The binder, an antibody Fv, covers a surface of 5-formyltetrahydrofolate cyclo-ligase from Desulfuribacillus made largely of helices and loops, where exposed aromatic side chains lie among charged ones.

Target sequence: MRLEKRNLRNEMLLKRKKIKKDLREKKSQQIFKNLVNLDEVNAAKRIMVYVDFQEEVQTRQFIEYLWSKNIDVVIPVCKPKNRQLNPSLLYSFDELEPGTFGVLEPKKEAIRYVDLDTIDIIIVPGLAFDRHGGRIGYGAGYYDRFFERTPNAQVIGIAYDEQLVMKIPMEDHDKRIPLIITDKEFIQAKYFL

Starting design: VH: QVQLVESGGGSVQPGRSLRLSCEASGFTFSNYTMHWVRQPPGKGLEWVSSINWNGGLTAYADSVKGRFTISRDNARNSLYLQMNSLRLEDTAFYYCAKVGLGRPESPYYGHYWGQGTLVTVSS VL: QSVLTQPPSASGTPGQRVTISCSGSSSNMGGNGVYWYQQLPGTAPKLLIYRASTRASGVPDRFSGSRSGTSASLAISGLRSEDEADYYCAAVDFSDGITLVFGTGTKVTVL

The two are predicted to dock like this:
Amino acid sequence: MRLEKRNLRNEMLLKRKKIKKDLREKKSQQIFKNLVNLDEVNAAKRIMVYVDFQEEVQTRQFIEYLWSKNIDVVIPVCKPKNRQLNPSLLYSFDELEPGTFGVLEPKKEAIRYVDLDTIDIIIVPGLAFDRHGGRIGYGAGYYDRFFERTPNAQVIGIAYDEQLVMKIPMEDHDKRIPLIITDKEFIQAKYFL
Amino acid sequence: QVQLVESGGGSVQPGRSLRLSCEASGFTFSNYTMHWVRQPPGKGLEWVSSINWNGGLTAYADSVKGRFTISRDNARNSLYLQMNSLRLEDTAFYYCAKVGLGRPESPYYGHYWGQGTLVTVSS
Amino acid sequence: QSVLTQPPSASGTPGQRVTISCSGSSSNMGGNGVYWYQQLPGTAPKLLIYRASTRASGVPDRFSGSRSGTSASLAISGLRSEDEADYYCAAVDFSDGITLVFGTGTKVTVL
């Protein structure tokens, strides 16, 4: 299981890098359009969304959209000791600096941790997804642990179409993603049907 | 303190080219969409072009499409406007601008404009 | 390309209230991403109002903004001679998230 997941991660990292930069921009724009067309997104009061890093689906336009609609934006702050994500309100991109693994995180004075129960929607990244809601991330289990603490939040995975695979190797503690949005389609995971 | 400093303006004949630069400091330039806005002398503000944080998405006013190209160099905190096939109606002060899309609760929230650089197109 | 519509001028005597309208479309004025700028002669524009109704830091409370539907309004109460300037509304177009649309501008004169 660990070796199978590691091999898939390495394969999918390379596949994502092969998508040319201008095409990643266009795909990210389409994913943004798909997200803002969701009624639940526009009705939410507080959405957790990552700030994009490297070749990830870009989220900054989506973050700006949420601010324009008076929807709170909450970003993950990594706590490596416990492999936890702590959600913090983000009010401006100028509040950000490079943090853990070079990922942008809020400056100390701009940290505003929120009650986990107040998060309506979690936008989650991944290296690969399958149509049964399987997800594989970078291997530290941060989001899987976070989902245990937020059972009532709606979870939406976003990915390039190229990140869809036939099957993700899944363990019993791995959490399945009920909705996956790509640049090409909306996937309601078969596990939840 | 935030500064945006435009340069590269001047007088040129119709059909010629100019390249404007904007040097940014005092904020994390690579986090923001940047804009070029112009104002003909004695006239109103007109949006010219925008470019997102990493340069992957650009937009242009219809009056400049195909002639102007916006670009950025995040390593140098610099924004550029290449203006080709200049016309009399392109005569204006050109401003570099950062528009803050965020929440008022942030101490970093703000809109910033440069001083402007004059482009004159005349024969 | 869209343009936001403003009256070309407005005037009042000191102490009066002056209101400036701004109208657009659902893609630019349908949300709270509406800004108001003051431009004194020979200077760059200065932000007065953002998110339709929130004053920028250091802006006196006699400036106020509101939005309804695809229209926004700037009000200046207790008009002073230093308020004589050009005023512009602006909005980000939500269809692409990066296009900035300006109003036609309103010259406020203090009589």

H: and L: mark the binder's heavy and light chains, each numbered sequentially; residues without a prefix are the target's. All structures and effects on binding come from computer modelling, not measurement.

## H:E105D

What happens when H:E105D shortens an acidic side chain in CDR-H3?

Result: Predicted affinity falls. The glutamate lies against Y91, and may need its extra carbon to do so. The variant cannot be placed reliably on the target, so that explanation is tentative.

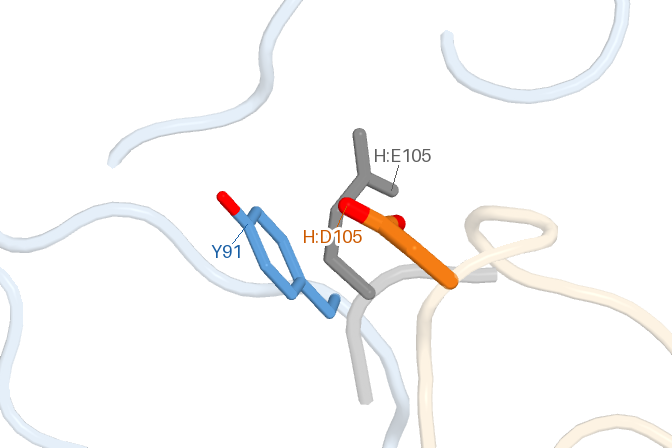
H:E105D beside Y91, with the old side chain in gray, the new one in orange and target residues in blue. Each close-up shows one of several predicted models, with close polar atoms joined by dashes; a bond that most other predictions lack is treated as absent in the text.

## H:G56Y

How does H:G56Y, which adds a ring to CDR-H2, affect the design?

Result: Predicted affinity rises sharply, and this variant becomes the working design. Glycine only grazes E25, whereas tyrosine rests against D22, E25 and K26 and hydrogen-bonds to the D22 backbone. The ring probably covers surface that was going unused.

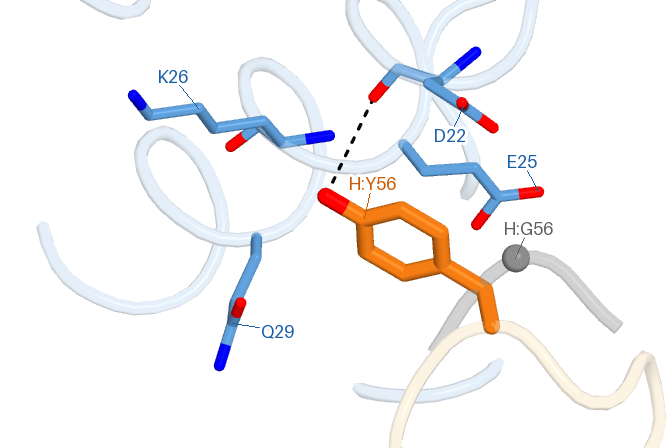
H:G56Y with D22, E25, K26 and Q29.

## H:N54Y

What does H:N54Y do in the same loop?

Result: There is a steep fall in predicted affinity. Asparagine hydrogen-bonds to E25; tyrosine instead bonds to D52 and lies against Q58. These new contacts apparently cannot replace a compact amide's link to E25.

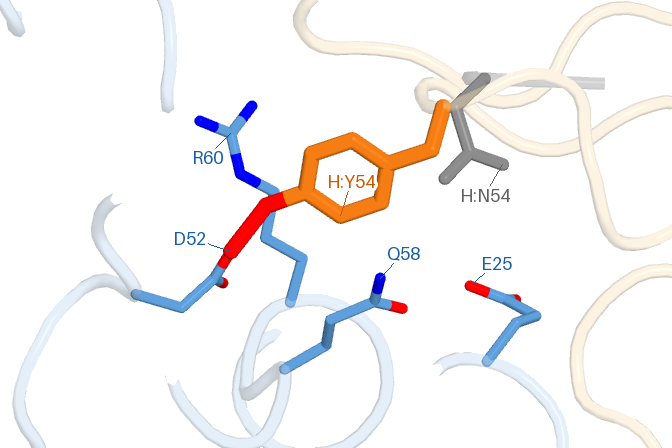
H:N54Y with E25, D52, Q58 and R60.

## H:Y108N

What follows when H:Y108N trades a CDR-H3 ring for an amide?

Result: Predicted affinity falls a long way. Tyrosine covers D94 and E95 and hydrogen-bonds to K107. Asparagine is probably too short for that role, although the modelled complex is too uncertain to show its contacts.

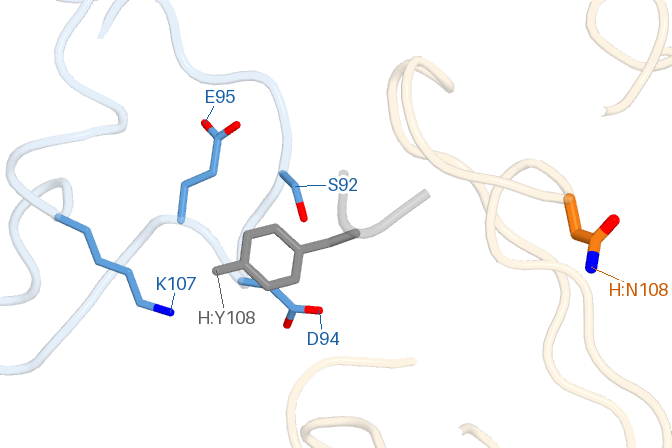
H:Y108N, laid onto the earlier design's pose, with S92, D94, E95 and K107.

## L:G33H

How does the design respond to L:G33H in CDR-L1?

Result: Predicted affinity rises, and the replacement is carried forward. Where glycine just brushes S68, histidine contacts W67 and S68 and hydrogen-bonds to the E64 backbone. Neighbouring L:N32 also engages S68 more fully. A closer fit along this helix seems to outweigh the loss of a salt bridge between H:R103 and D72.

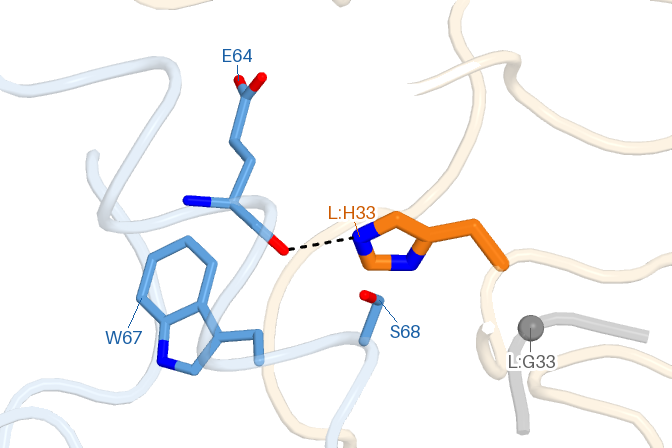
L:G33H with E64, W67 and S68.

## H:Y108G

What if H:Y108G removes that side chain altogether?

Result: Predicted affinity falls. Tyrosine's packing on D94 and E95 and its hydrogen bonds to K107 and E109 give way to faint contact with S92 and D94. H:S106 also loses its bond to E95. Both replacements at this position suggest that the ring matters, though the contacts do not explain why glycine costs less than asparagine.

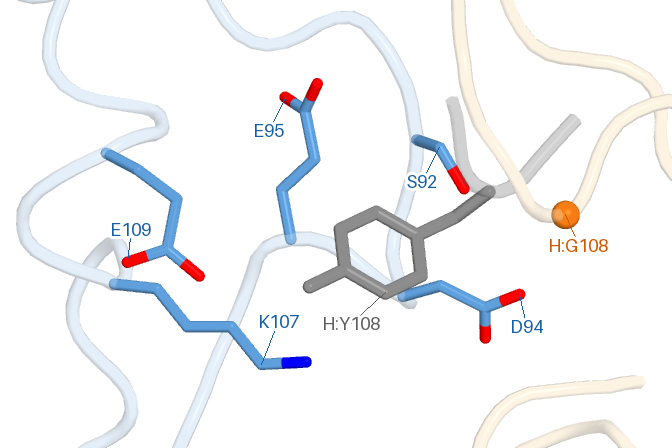
H:Y108G with S92, D94, E95, K107 and E109.

## H:N31Y and H:L101V

What comes of pairing H:N31Y in CDR-H1 with H:L101V in CDR-H3?

Result: The pair brings a rise in predicted affinity, and both join the working design. Asparagine contacts F93 and hydrogen-bonds to its backbone and to D94. Tyrosine spreads across F93, D94 and L104 and bonds to the L96 backbone, while H:T28 gains hydrogen bonds to D94. Valine touches E64 as leucine does. The ring's wider coverage is a plausible cause, but neither replacement is tested alone.

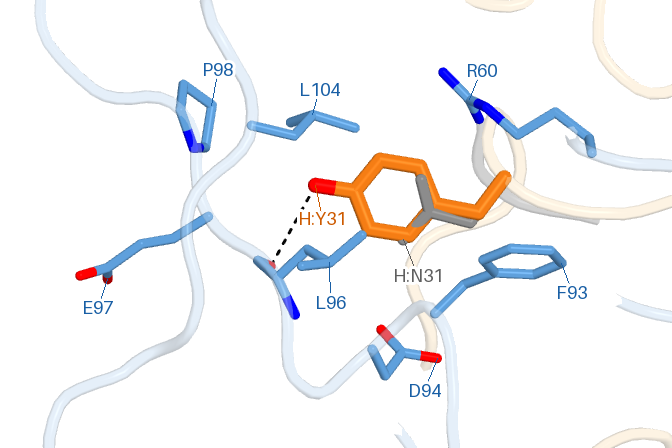
H:N31Y with nearby residues including F93, D94, L96 and L104.

## H:Y56F and H:R103L

How does a variant fare with the nonpolar replacements H:Y56F and H:R103L?

Result: Its predicted affinity falls. Tyrosine, by now against K21 and E25, gives way to phenylalanine against D22, E25 and K26, and neighbouring H:N52 and H:L57 lose contact with E25. Leucine keeps arginine's packing on W67 and Y91 and its backbone bond to Y91. The missing hydroxyl, the missing charge or both could be responsible.

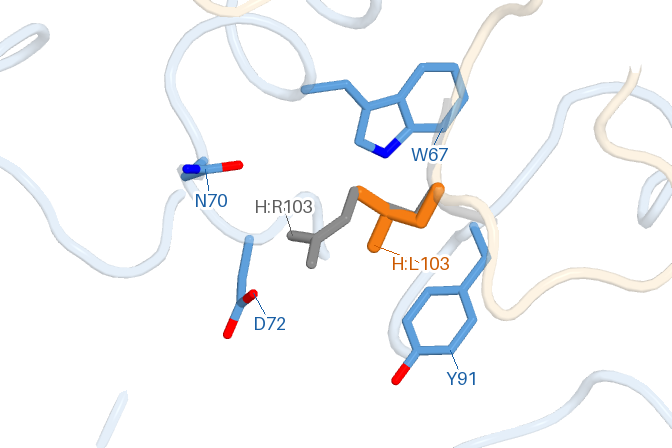
H:R103L with W67, N70, D72 and Y91.

## L:F94H

What does L:F94H, a switch to a smaller, polar ring in CDR-L3, do?

Result: Predicted affinity falls. Phenylalanine nestles against F32, Y65 and S68, while histidine makes no lasting contact with the target. This aromatic patch seems better suited to a hydrophobic ring.

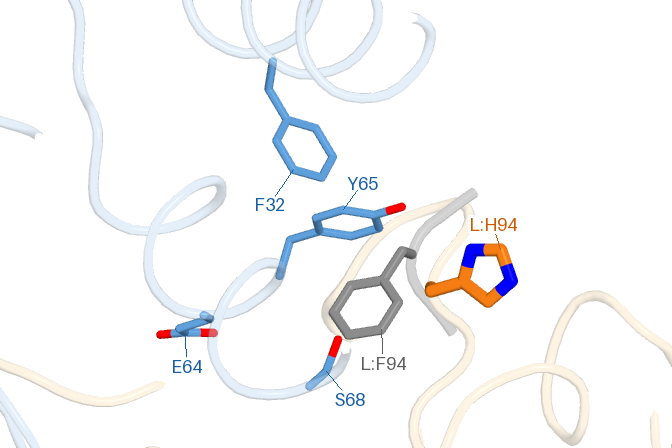
L:F94H with F32, E64, Y65 and S68.

## H:Y32L

What is the effect of H:Y32L in CDR-H1?

Result: The replacement leads to a fall in predicted affinity. Tyrosine packs against F93 and D94 and hydrogen-bonds to S92 and to both the side chain and backbone of D94. Leucine, whose side chain cannot hydrogen-bond, retains only the packing on D94. H:T28 loses its bonds there too, and a new salt bridge from H:K98 to D94 apparently does not compensate.

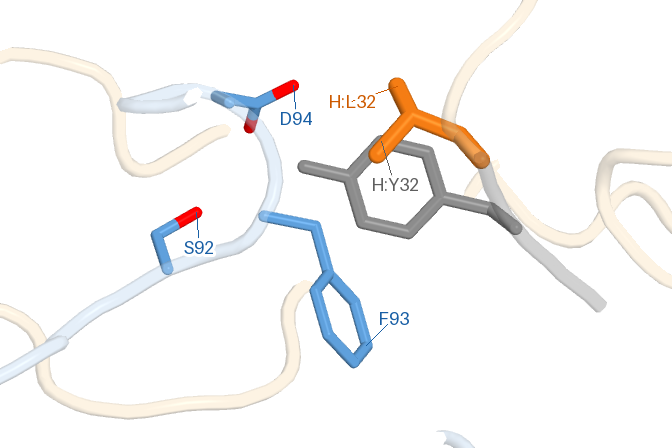
H:Y32L with S92, F93 and D94.

## H:S106E

What happens when H:S106E adds a negative charge to CDR-H3?

Result: Predicted affinity falls. Serine sits against Y91 and hydrogen-bonds to E95, but glutamate finds no steady partner. Its greater length and repulsion from E95 may both keep it away.

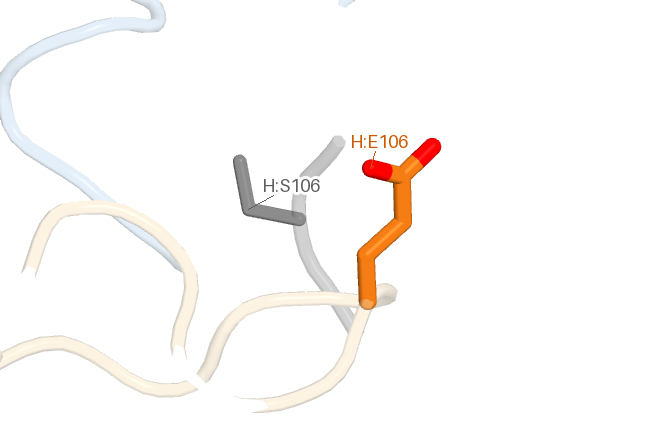
H:S106E, with the old binder laid onto the new pose and no target residue close enough to draw.

## H:G102N

How does H:G102N, also in CDR-H3, change things?

Result: Predicted affinity falls steeply. Glycine only skims W67 and Y91, while asparagine touches S92 and hydrogen-bonds to it, so the contacts do not explain the loss. The loop may need glycine's small size or backbone freedom.

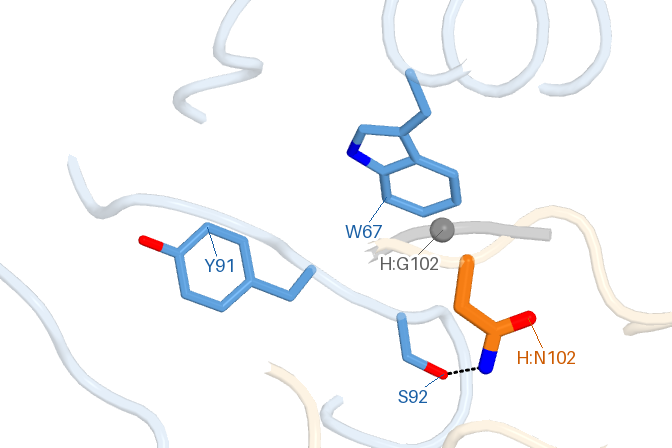
H:G102N with W67, Y91 and S92.

## L:R51Y

What results from L:R51Y in CDR-L2?

Result: A fall in predicted affinity follows. Arginine hydrogen-bonds to N70 and the W67 backbone, whereas tyrosine hardly reaches W67. Backbone bonds from L:G30 to K69 and from L:N32 to S68 also disappear. A long, flexible hydrogen-bond donor probably suits this helix end better than a rigid ring.

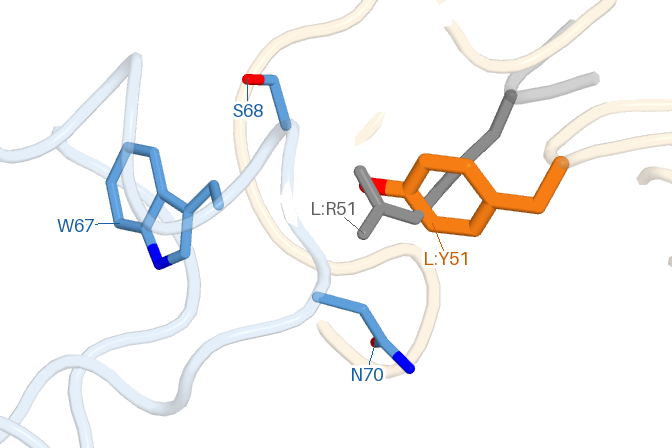
L:R51Y with W67, S68 and N70.

## H:Y31D

How does the working design take H:Y31D?

Result: Predicted affinity falls. Aspartate keeps contact with F93 and forms a salt bridge with R60, but gives up tyrosine's reach to L96 and L104 and puts a negative charge near D94. Lost coverage and repulsion likely outweigh the new bridge.

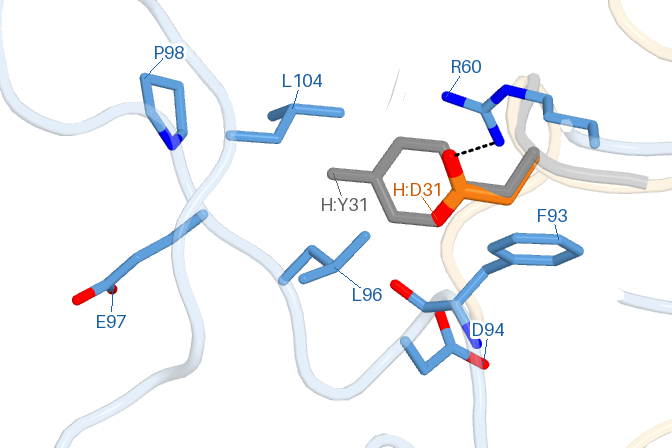
H:Y31D with nearby residues including R60, F93, D94, L96 and L104.

## What the target wants

The best design combines H:N31Y, H:G56Y, H:L101V and L:G33H. Its modelled interface is confident, and its predicted affinity is far above that of the starting design.

Final design: VH: QVQLVESGGGSVQPGRSLRLSCEASGFTFSYYTMHWVRQPPGKGLEWVSSINWNGYLTAYADSVKGRFTISRDNARNSLYLQMNSLRLEDTAFYYCAKVGVGRPESPYYGHYWGQGTLVTVSS VL: QSVLTQPPSASGTPGQRVTISCSGSSSNMGGNHVYWYQQLPGTAPKLLIYRASTRASGVPDRFSGSRSGTSASLAISGLRSEDEADYYCAAVDFSDGITLVFGTGTKVTVL

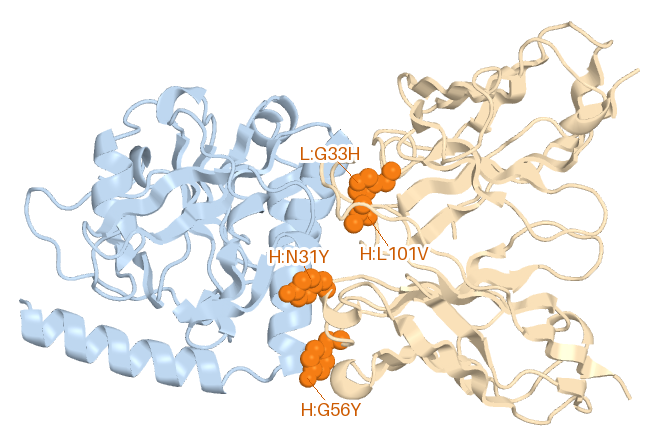
The final complex, with the target in pale blue, the binder in pale orange and side chains that differ from the start as orange spheres.

The predictions favor rings across much of this surface: tyrosines at H:31, H:32 and H:108 around F93, D94 and E95, another at H:56 against E25, histidine at L:33 beside E64 and S68, and phenylalanine at L:94 against F32 and Y65. They also favor keeping hydrogen-bond donors of suitable length: H:N54 for E25, H:S106 for E95, and L:R51 for N70 and the W67 backbone. Beside Y91, H:R103 and H:E105 supply packing, and H:102 is best left as glycine on this evidence.

The modelled outcomes argue against acidic replacements near D94 and E95, against shrinking the interface rings, and against tyrosine at H:54 or L:51. A new hydrogen bond or salt bridge does not by itself ensure higher predicted affinity.